Substitutions in a Nanobody Against a CBS Domain-Containing Protein

The target is a CBS domain-containing protein from Bacillota, and the binder is a nanobody, with each chain numbered sequentially from its first residue.

Target sequence: MNVAFFLTPKSEVITLEKKFTVGQALEVMKQHKYTSLPVLDEKGRYVDTLSEGDILWHLKDHCNYSIEIIEQQSLRKIKRHYNINAISIGSSIDSIIDMASTQAYVPVVDDQNIFIGIIKRSDIIHYCMTRINNKEATMIS

Starting nanobody sequence: EVQLVESGGGLVQAGESLRLSCAASGSSDTITFMGWYRQPPGKQREGVAAIIDDEDIFYAESVKGRFAISKANAKNTVYLQMNSLRPEDTAVYYCKVFNKRGDYWGQGTQVTVSS

A model of the two together, with the target as the first chain:
Amino acid sequence: MNVAFFLTPKSEVITLEKKFTVGQALEVMKQHKYTSLPVLDEKGRYVDTLSEGDILWHLKDHCNYSIEIIEQQSLRKIKRHYNINAISIGSSIDSIIDMASTQAYVPVVDDQNIFIGIIKRSDIIHYCMTRINNKEATMIS
Amino acid sequence: EVQLVESGGGLVQAGESLRLSCAASGSSDTITFMGWYRQPPGKQREGVAAIIDDEDIFYAESVKGRFAISKANAKNTVYLQMNSLRPEDTAVYYCKVFNKRGDYWGQGTQVTVSS
């Protein structure tokens, strides 16, 4: 089944801009209580994903700096500890099941890398659980 | 809270057409996804067609070129035009909408295609 049928559309997804500072990203994460967010460029293309963990480890590695100094830094200075790659909107949900084990969500893009939305881990897990239950019911009967 | 009313199902012969409709009401929140799903007898529910952010339209491979999804903008109503129906299109058809509060499902409408 195509991933479009499991999509949370981009209009329902909180995102960060590539040009944000760390302080701007933290404020967005705090206001919306998200632990990780997609980062988009000025044309709406998917760049990467930033997590609270990425920022936390940056703070730990730079504990001699004040929070005010760190908050003025560019998001590009924040090391990403996991690469979260986008998939094509033309992909099958079956092809991304393994990504649920390592990613909170899967970014989805078109053929020009324009961000269309996300697939949440919970939706992938729910899909897998539904398939397992149906397979067990068929085997039992 | 969004209320969904599906209609247009029924019994038809192979090769005929049906048009399903789904009217969404009860919320001022913007609907960002409208789609049709179906559950064939003894099978899992599967996606048929969807409109995403009023821009992108997607079809299952099994229905491309035969089915057309459309929306009446002022009425929050989504349609599924089903042409060249086949016995394997027999299923309960569900509409789904999505807004910032979550997803909402219709009650389903039966479509039966006899050979």
């Amino acid at each position: 089944m195509n991933v479009a049928f499991f999509l949370t559309p981009k209009s329902e997804v909180i995102t960060l801009e590539k040009k944000f500072t760390v302080g701007q990203a933290l404020e967005v994460m705090k206001q919306h209580k998200y632990t990780s967010l997609p980062v988009l460029d000025e044309k709406g293309r998917y760049v990467d994903t930033l997590s609270e963990g990425d920022i936390l480890w940056h703070l730990k590695d730079h504990c001699n700096y004040s929070i005010e100094i760190i908050e003025q830094q560019s998001l590009r200075k924040i090391k990403r500890h996991y690469n979260i790659n986008a998939i094509s909107i033309g992909s099958s949900i079956d092809s991304i099941i393994d990504m649920a084990s390592t990613q909170a969500y899967v970014p989805v893009v078109d053929d020009q890398n324009i961000f269309i939305g996300i697939i949440k881990r919970s939706d992938i897990i729910h899909y897998c659980m539904t398939r397992i239950n149906n397979k067990e019911a068929t085997m039992i009967s | 809270e969004v209320q969904l009313v599906e209609s247009g199902g029924g019994l038809v012969q192979a090769g005929e057409s049906l048009r399903l409709s789904c009217a969404a009401s009860g919320s001022s929140d913007t609907i960002t996804f409208m789609g049709w799903y179906r559950q064939p007898p003894g099978k899992q529910r599967e996606g048929v067609a969807a409109i995403i952010d009023d821009e992108d339209i997607f079809y299952a491979e099994s229905v491309k070129g035969r089915f057309a999804i459309s929306k009446a903008n002022a009425k929050n109503t989504v349609y599924l035009q089903m042409n060249s129906l086949r016995p394997e299109d027999t299923a309960v058809y569900y509409c789904k909408v999505f807004n910032k509060r979550g997803d909402y499902w219709g009650q389903g409408t039966q479509v039966t295609v006899s050979s």

The structures and binding effects described here are all computed rather than measured, and only experiments could confirm them.

The first step makes one substitution in the starting design, Phe33Leu. Phe33 sits in CDR1, the first of the nanobody's three variable loops, and its ring only just reaches the target's Ala4 and Pro9. The variant is predicted to bind much more weakly, so Phe33 stays. The model finds no reliable placement for Leu33, which leaves no new contacts to compare. Leucine is nonpolar but lacks an aromatic ring, and losing that ring may matter, although such light contacts do not account for so large a drop.

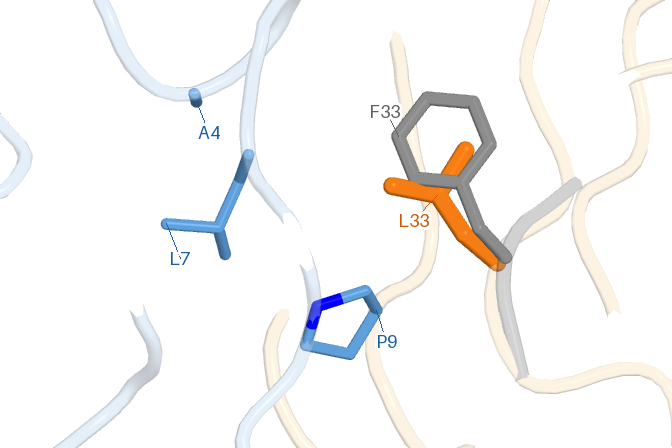
Close-up of Phe33Leu with the target's Ala4, Leu7 and Pro9; the old side chain is gray, the new one orange and the target's residues blue. Only one of the repeated predictions is pictured each time, with dashes for its possible hydrogen bonds; only those that persist from model to model count as bonds in the text.

The second step turns to CDR2 with Phe58Leu, again in the starting design. Phe58 lies against the target's Ala4 and Ile89, two nonpolar side chains. Computed binding goes down sharply, and the substitution is dropped. Leu58 has no trustworthy position in the model, so the contacts do not explain the result. Leucine is itself nonpolar, which shows that keeping a side chain greasy is not always enough to keep a predicted interface.

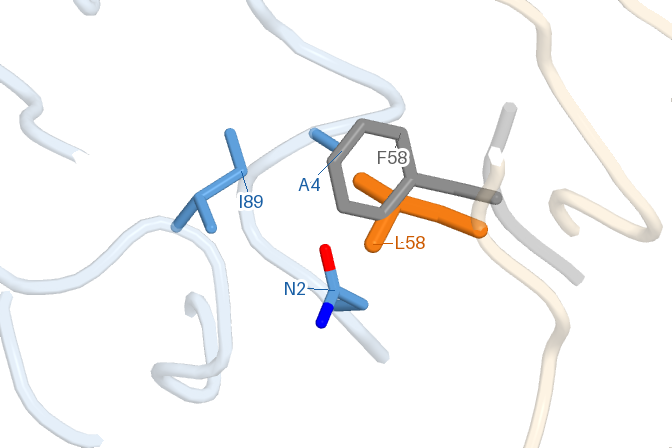
Close-up of Phe58Leu with the target's Asn2, Ala4 and Ile89.

The third step pairs Thr32Lys in CDR1 with Phe58Tyr in CDR2. Thr32 rests on the target's Pro9 and Glu12 and hydrogen-bonds to Glu12, while Phe58 covers Ala4 and Ile89. The pair underperforms the best design so far in silico by a wide margin, and neither substitution is kept. Neither new side chain can be placed with confidence. Lysine's positive charge might have been expected to suit the negative Glu12, so simple charge matching does not explain the outcome, and the pair does not show which substitution does the harm.

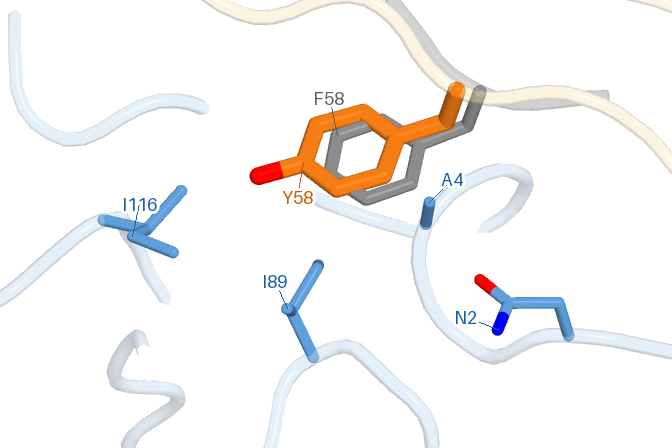
Close-up of Phe58Tyr with the target's Asn2, Ala4, Ile89 and Ile116.

The fourth step combines Asp53Tyr in CDR2 with Lys100Arg in CDR3. Asp53 hydrogen-bonds to the target's Ser11. Lys100 reaches Glu12 through a hydrogen bond from its own backbone, not from its side chain. Together the two substitutions are predicted to weaken binding greatly, and the starting design remains the best so far. The model gives no dependable contacts for Tyr53 or Arg100. Arginine keeps lysine's positive charge, whereas tyrosine removes aspartate's negative one, so the change at 53 is the larger chemical departure; the pair alone cannot prove it is to blame.

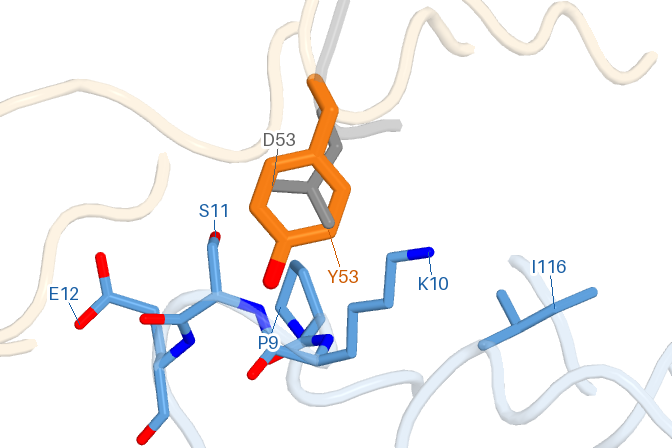
Close-up of Asp53Tyr, with the variant laid onto the earlier design's pose, and the target's Pro9, Lys10, Ser11, Glu12 and Ile116.

The fifth step joins Phe33Leu to Tyr59Ile. Phe33 grazes Ala4 and Pro9 of the target, and Tyr59, in CDR2, makes a similarly slight contact with Phe5. The double variant is predicted to bind far more weakly than the best design so far and is set aside. Both new residues lack a confident placement. Each substitution removes an aromatic ring, which may be a shared weakness, but the contribution of Tyr59Ile cannot be separated from that of Phe33Leu.

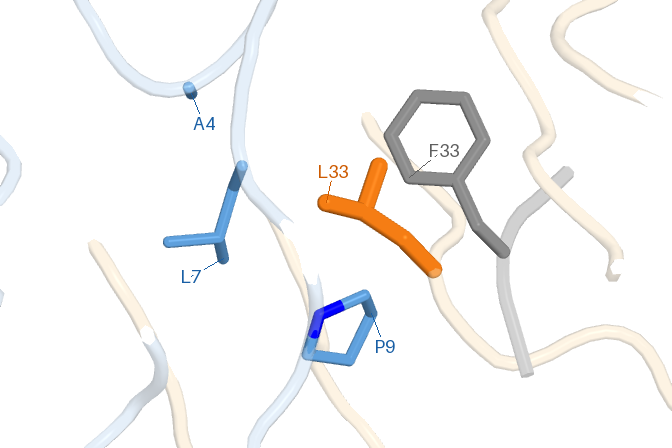
Close-up of Phe33Leu with the target's Ala4, Leu7 and Pro9.

The sixth step changes Lys100 alone, to tyrosine. In the starting design, this CDR3 residue's backbone hydrogen-bonds to the target's Glu12. With Lys100Tyr, computed binding goes down, plainly though not drastically, and Lys100 is retained. No contact of Tyr100 can be read with confidence. Every amino acid here except proline could offer the same backbone hydrogen bond, so the recorded contact does not by itself explain the loss; the bulky ring may simply be hard to accommodate.

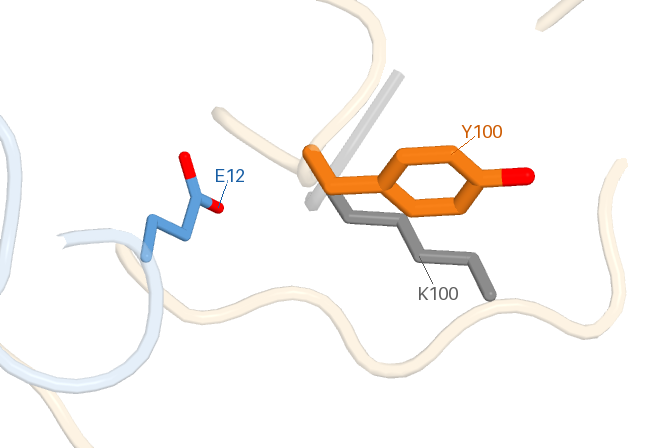
Close-up of Lys100Tyr with the target's Glu12.

The seventh step is Phe98Ser, also in CDR3. Phe98 is a large nonpolar residue lying against the target's Thr8, Pro9 and Glu12. The smaller, polar serine is predicted to strengthen binding, and the variant becomes the best design so far, carrying Ser98 forward. Yet the modelled contacts become fewer: Ser98 only skims Glu12, and the backbone hydrogen bond from Lys100 to Glu12 disappears. The contact list therefore does not explain the gain. One possible reason is that a small polar side chain is better suited than a greasy ring to a place beside a charged glutamate.

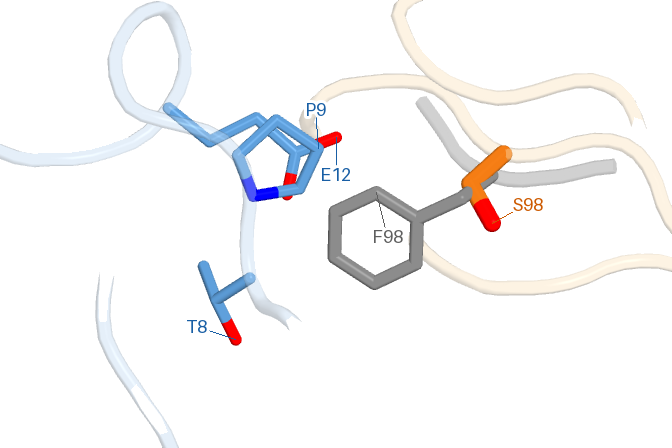
Close-up of Phe98Ser with the target's Thr8, Pro9 and Glu12.

The eighth step returns to Phe33Leu, now in the design with Ser98. Phe33 still makes only a marginal contact with the target's Ala4 and Pro9. The variant falls far behind the best design so far in computed binding, and phenylalanine stays at 33. Once more Leu33 has no reliable pose. The large loss thus appears in both backgrounds, which fits a need for the aromatic ring, even if Phe33's direct contacts remain too light to show why.

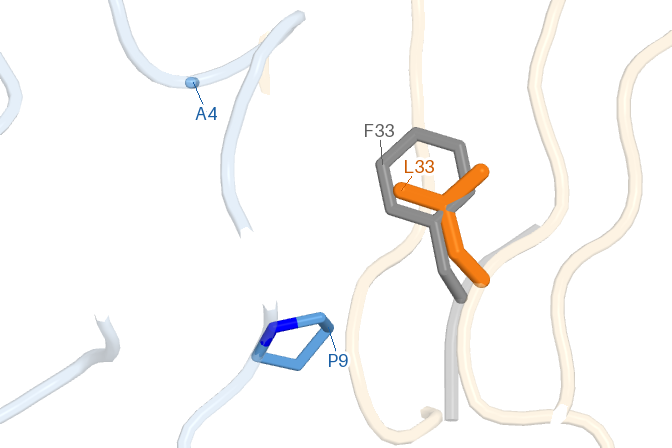
Close-up of Phe33Leu with the target's Ala4 and Pro9.

The ninth step is Asp56Tyr in CDR2, made in the Ser98 design. Asp56 is small and charged, and it scarcely meets the target's Ile116. Tyr56 outperforms it in silico, so the best design so far now carries both Ser98 and Tyr56. The new side chain lies firmly against Ile116. A likely reason is that a broad aromatic ring covers a nonpolar isoleucine better than a short, charged side chain can.

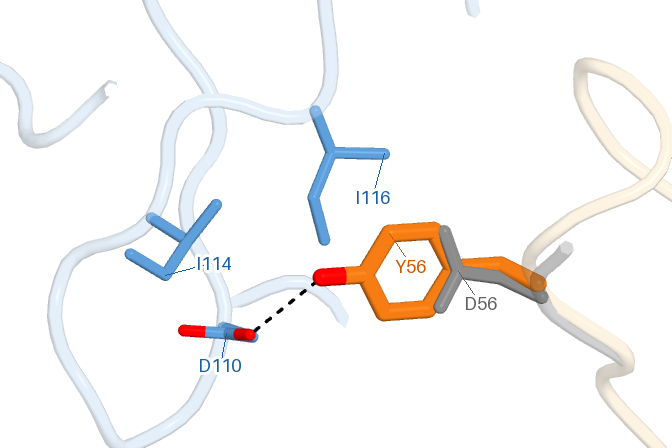
Close-up of Asp56Tyr with the target's Asp110, Ile114 and Ile116.

The tenth step tests Asp53Tyr by itself. In the current best design, the side chain of Asp53 hydrogen-bonds to both the backbone and the side chain of the target's Ser11. The variant is predicted to bind more weakly, and Asp53 is kept. Tyr53 is not short of contacts: it hydrogen-bonds to the backbone of Lys10 and Ile116 and packs against Ile116. However, Thr32 loses its contacts with Pro9 and Glu12, including its hydrogen bond to Glu12, and the binder's Asp103 comes close to Glu12, which has the same negative charge. The new contacts probably do not repay those costs.

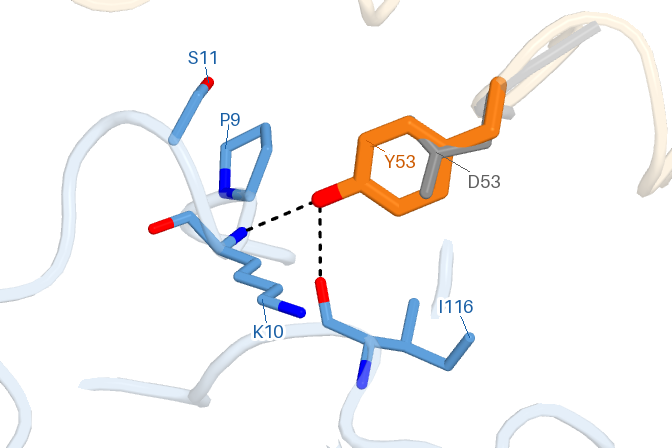
Close-up of Asp53Tyr, with the old binder laid onto the new pose, and the target's Pro9, Lys10, Ser11 and Ile116.

The eleventh step pairs Thr32Tyr with Asp53Asn. Thr32 touches the target's Pro9 and Glu12 and hydrogen-bonds to the latter; Asp53 holds Ser11 by both its backbone and its side chain. Computed binding goes down by a large amount, and the pair is rejected. Tyr32 still covers Pro9 and Glu12 but has lost the hydrogen bond. Asn53 keeps the bond to Ser11's side chain, loses the one to its backbone and gains packing on Pro9, while Phe33 now packs on Phe5. The lost hydrogen bonds may outweigh the added packing, though the two substitutions cannot be judged separately.

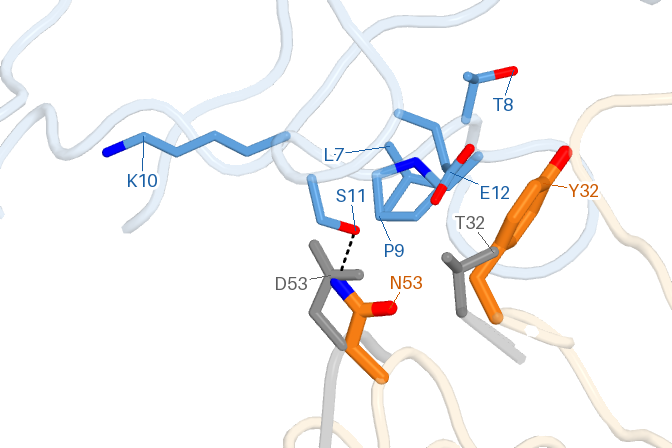
Close-up of Thr32Tyr + Asp53Asn with the target's Leu7, Thr8, Pro9, Lys10, Ser11 and Glu12.

The twelfth step places two nonpolar residues side by side in CDR1: Thr32Phe + Phe33Ile. Thr32 has the packing and hydrogen bond just described, and Phe33 brushes Ala4 and Pro9. The variant is predicted to weaken binding, so both original residues remain. Phe32 packs on the target's Pro9 and Glu12, Ile33 packs on Pro9, and the binder's Asp53 also gains contact with Pro9. What is missing is the hydrogen bond to Glu12, which phenylalanine's side chain cannot make. That may be part of the cost, but the loss of the ring at 33 could contribute too.

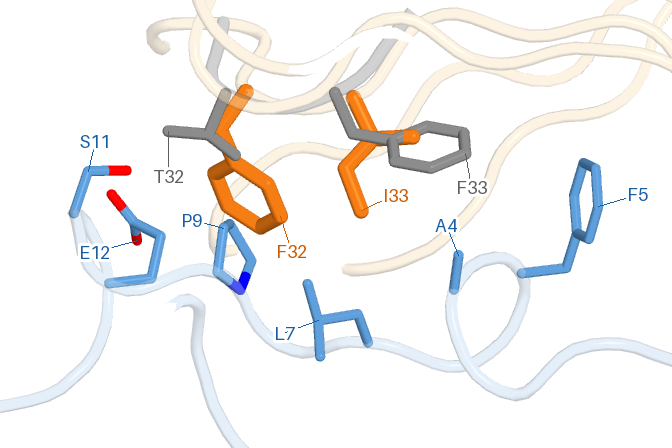
Close-up of Thr32Phe + Phe33Ile with the target's Ala4, Phe5, Leu7, Pro9, Ser11 and Glu12.

The thirteenth step is the conservative substitution Ile52Val. Ile52, in CDR2, packs against the target's Leu7 and Pro9. Predicted binding is essentially unchanged, and isoleucine stays in the best design so far. Val52 packs on the same two residues. Valine is only slightly smaller and equally nonpolar, which probably explains why so little changes.

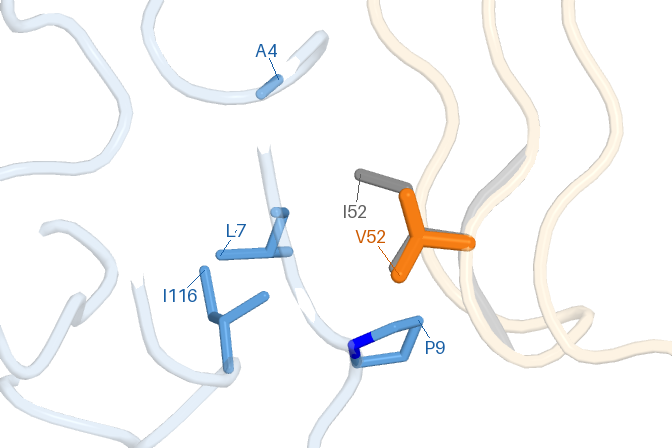
Close-up of Ile52Val with the target's Ala4, Leu7, Pro9 and Ile116.

The fourteenth step combines Thr30Arg in CDR1 with Phe58Tyr in CDR2. Thr30 has no lasting contact with the target, while Phe58 now packs on Asn2, Ala4, Phe5 and Ile89. In silico the pair performs about as well as the best design so far, and it is not carried forward. Arg30 gains a hydrogen bond to Ser11. Tyr58 gains one to Asn2 and keeps its packing on Asn2 and Ala4, but gives up Phe5 and Ile89. The new polar contacts may roughly balance the lost nonpolar ones, though the pair could also hide opposing effects.

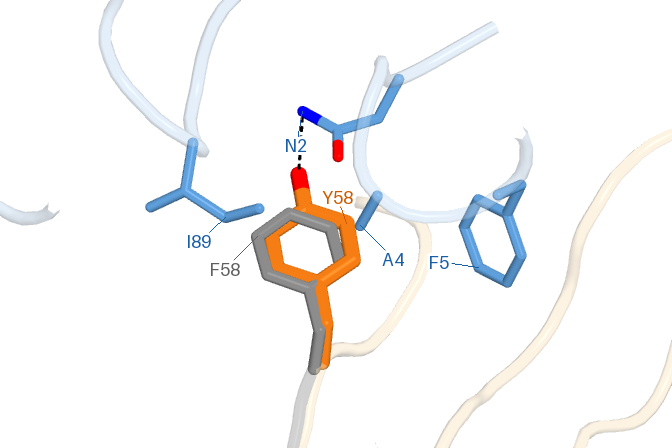
Close-up of Phe58Tyr with the target's Asn2, Ala4, Phe5 and Ile89.

The fifteenth step makes a bolder change at 52, Ile52Tyr. The isoleucine packs on the target's Leu7 and Pro9. The tyrosine variant is predicted to bind more weakly, and Ile52 stays. Tyr52 hydrogen-bonds to the backbone of Ala4 and Leu7 and packs on Ala4, Leu7 and Pro9, more contacts than before, but Thr32 loses its packing on Pro9. Tyrosine is much larger than isoleucine or valine, so it may disturb its surroundings by more than its own contacts return.

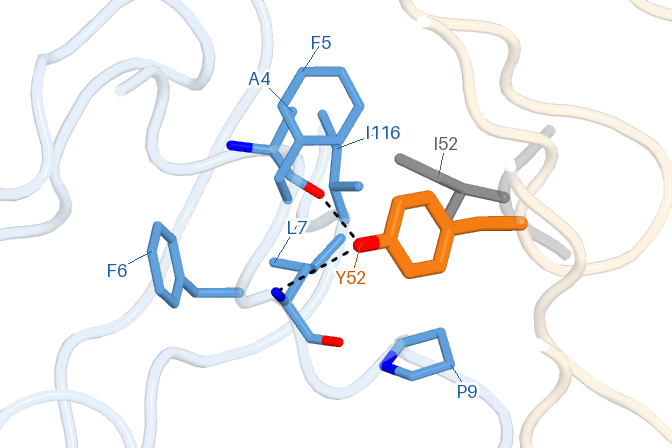
Close-up of Ile52Tyr with the target's Ala4, Phe5, Phe6, Leu7, Pro9 and Ile116.

The sixteenth step reduces Asp53 to alanine. Asp53 hydrogen-bonds to the backbone and side chain of the target's Ser11. Without it, computed binding goes down markedly, and aspartate is kept. Ala53 has no steady contact with the target, and Thr32 no longer packs on Glu12. Alanine's side chain cannot form hydrogen bonds, so losing the bonds to Ser11 is the likely reason.

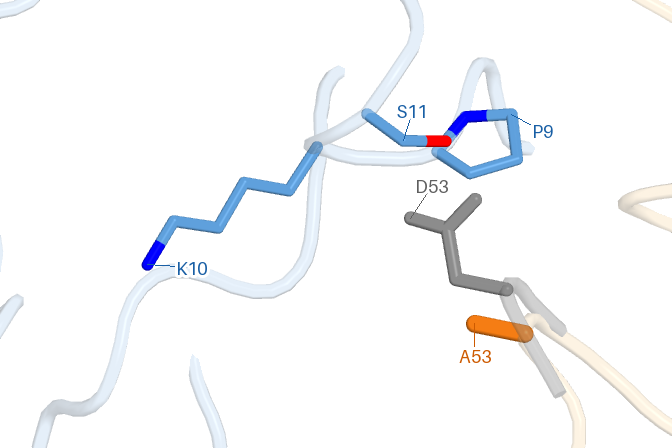
Close-up of Asp53Ala with the target's Pro9, Lys10 and Ser11.

The seventeenth step pairs Thr32Gly with Phe58Gln. Thr32 packs on Pro9 and Glu12 and hydrogen-bonds to Glu12, and Phe58 covers Asn2, Ala4, Phe5 and Ile89. This variant is predicted to bind more tightly, so Gly32 and Gln58 join Ser98 and Tyr56 in the best design so far. Gly32 hydrogen-bonds to Glu12 through its backbone, and Gln58 still packs on Ala4 and Ile89. Elsewhere, Phe33 packs on Pro9, Ser98 hydrogen-bonds to Glu12, and the backbone of Asn99 does the same. These added hydrogen bonds to a charged residue may underlie the gain, but it belongs to the pair, not to either substitution alone.

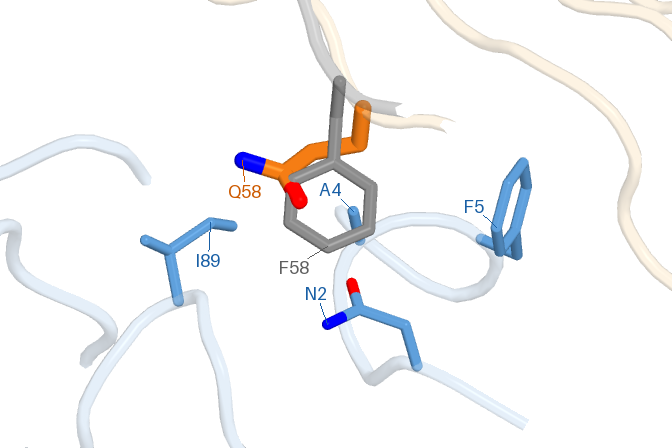
Close-up of Phe58Gln with the target's Asn2, Ala4, Phe5 and Ile89.

The eighteenth step joins Tyr59Phe to Lys100Leu. Tyr59 makes a faint contact with the target's Phe5, and Lys100 packs on Glu12. Predicted binding stays about level, and the best design so far is left as it was. Phe59 touches Phe5 as lightly as before, and Leu100 still packs on Glu12. Preserved contacts probably account for the small effect, and a positive charge at 100 does not appear essential in this background.

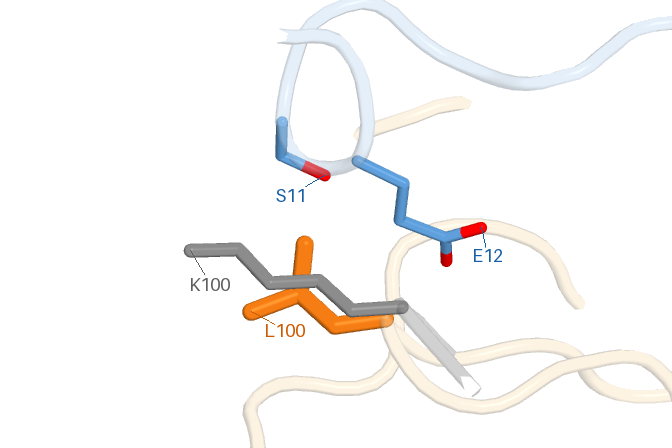
Close-up of Lys100Leu with the target's Ser11 and Glu12.

The overall best is therefore the design from the seventeenth step, with Thr32Gly + Asp56Tyr + Phe58Gln + Phe98Ser. It is predicted to bind far more tightly than the starting design.

Best nanobody sequence: EVQLVESGGGLVQAGESLRLSCAASGSSDTIGFMGWYRQPPGKQREGVAAIIDDEYIQYAESVKGRFAISKANAKNTVYLQMNSLRPEDTAVYYCKVSNKRGDYWGQGTQVTVSS

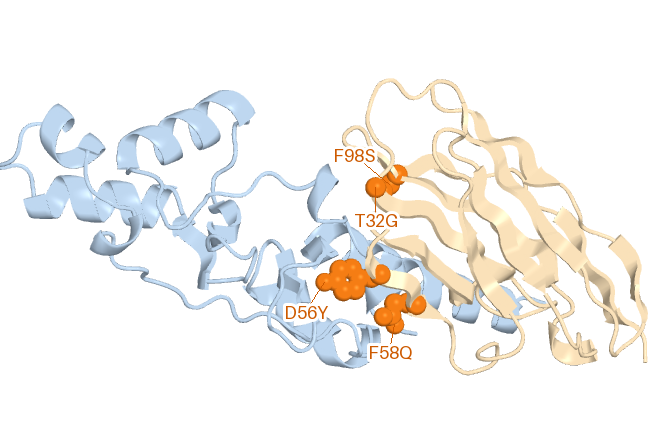
The whole complex, with the target in pale blue, the binder in pale orange and the side chains that differ from the starting design as orange spheres.

The predictions favor a binder that meets this target with a few well-placed polar groups among modest nonpolar ones. The clearest requirement is aspartate at 53, which hydrogen-bonds to Ser11 and, in the best design, to the backbone of Lys10 as well. Alanine and tyrosine each weaken computed binding there on their own, and asparagine does no better within a losing pair. Position 33 favors phenylalanine: leucine alone fails in two backgrounds, and isoleucine appears only in a weaker pair. Position 52 favors a medium-sized aliphatic residue against Leu7 and Pro9, with valine about equal to isoleucine and tyrosine worse. Position 56 favors tyrosine, which packs on Ile116 and, in the best design, also hydrogen-bonds to Asp110.

Around Glu12, the predictions favor small residues and hydrogen bonds over bulk. Serine at 98 is better than phenylalanine on its own evidence. Glycine at 32 and glutamine at 58 are favored only as a pair, while lysine, tyrosine and phenylalanine at 32 all occur in losing pairs. At 58, leucine fails alone in the starting design, and tyrosine gives mixed results in pairs. Position 100 is best left as lysine; leucine is tolerated alongside Tyr59Phe, but tyrosine is unfavorable in the starting design.

Tyr37, Gln44, Ala50 and Asn99 also contact the target in the best design, but they are never varied, so their importance is untested. What to avoid is extra bulk that gains contacts while displacing neighbors, as tyrosine appears to do at 52 and 53, and negative charge close to the target's acidic residues. The binder's Asp103 still lies near Asp123 in the best design, a possible weak point that no substitution here examines.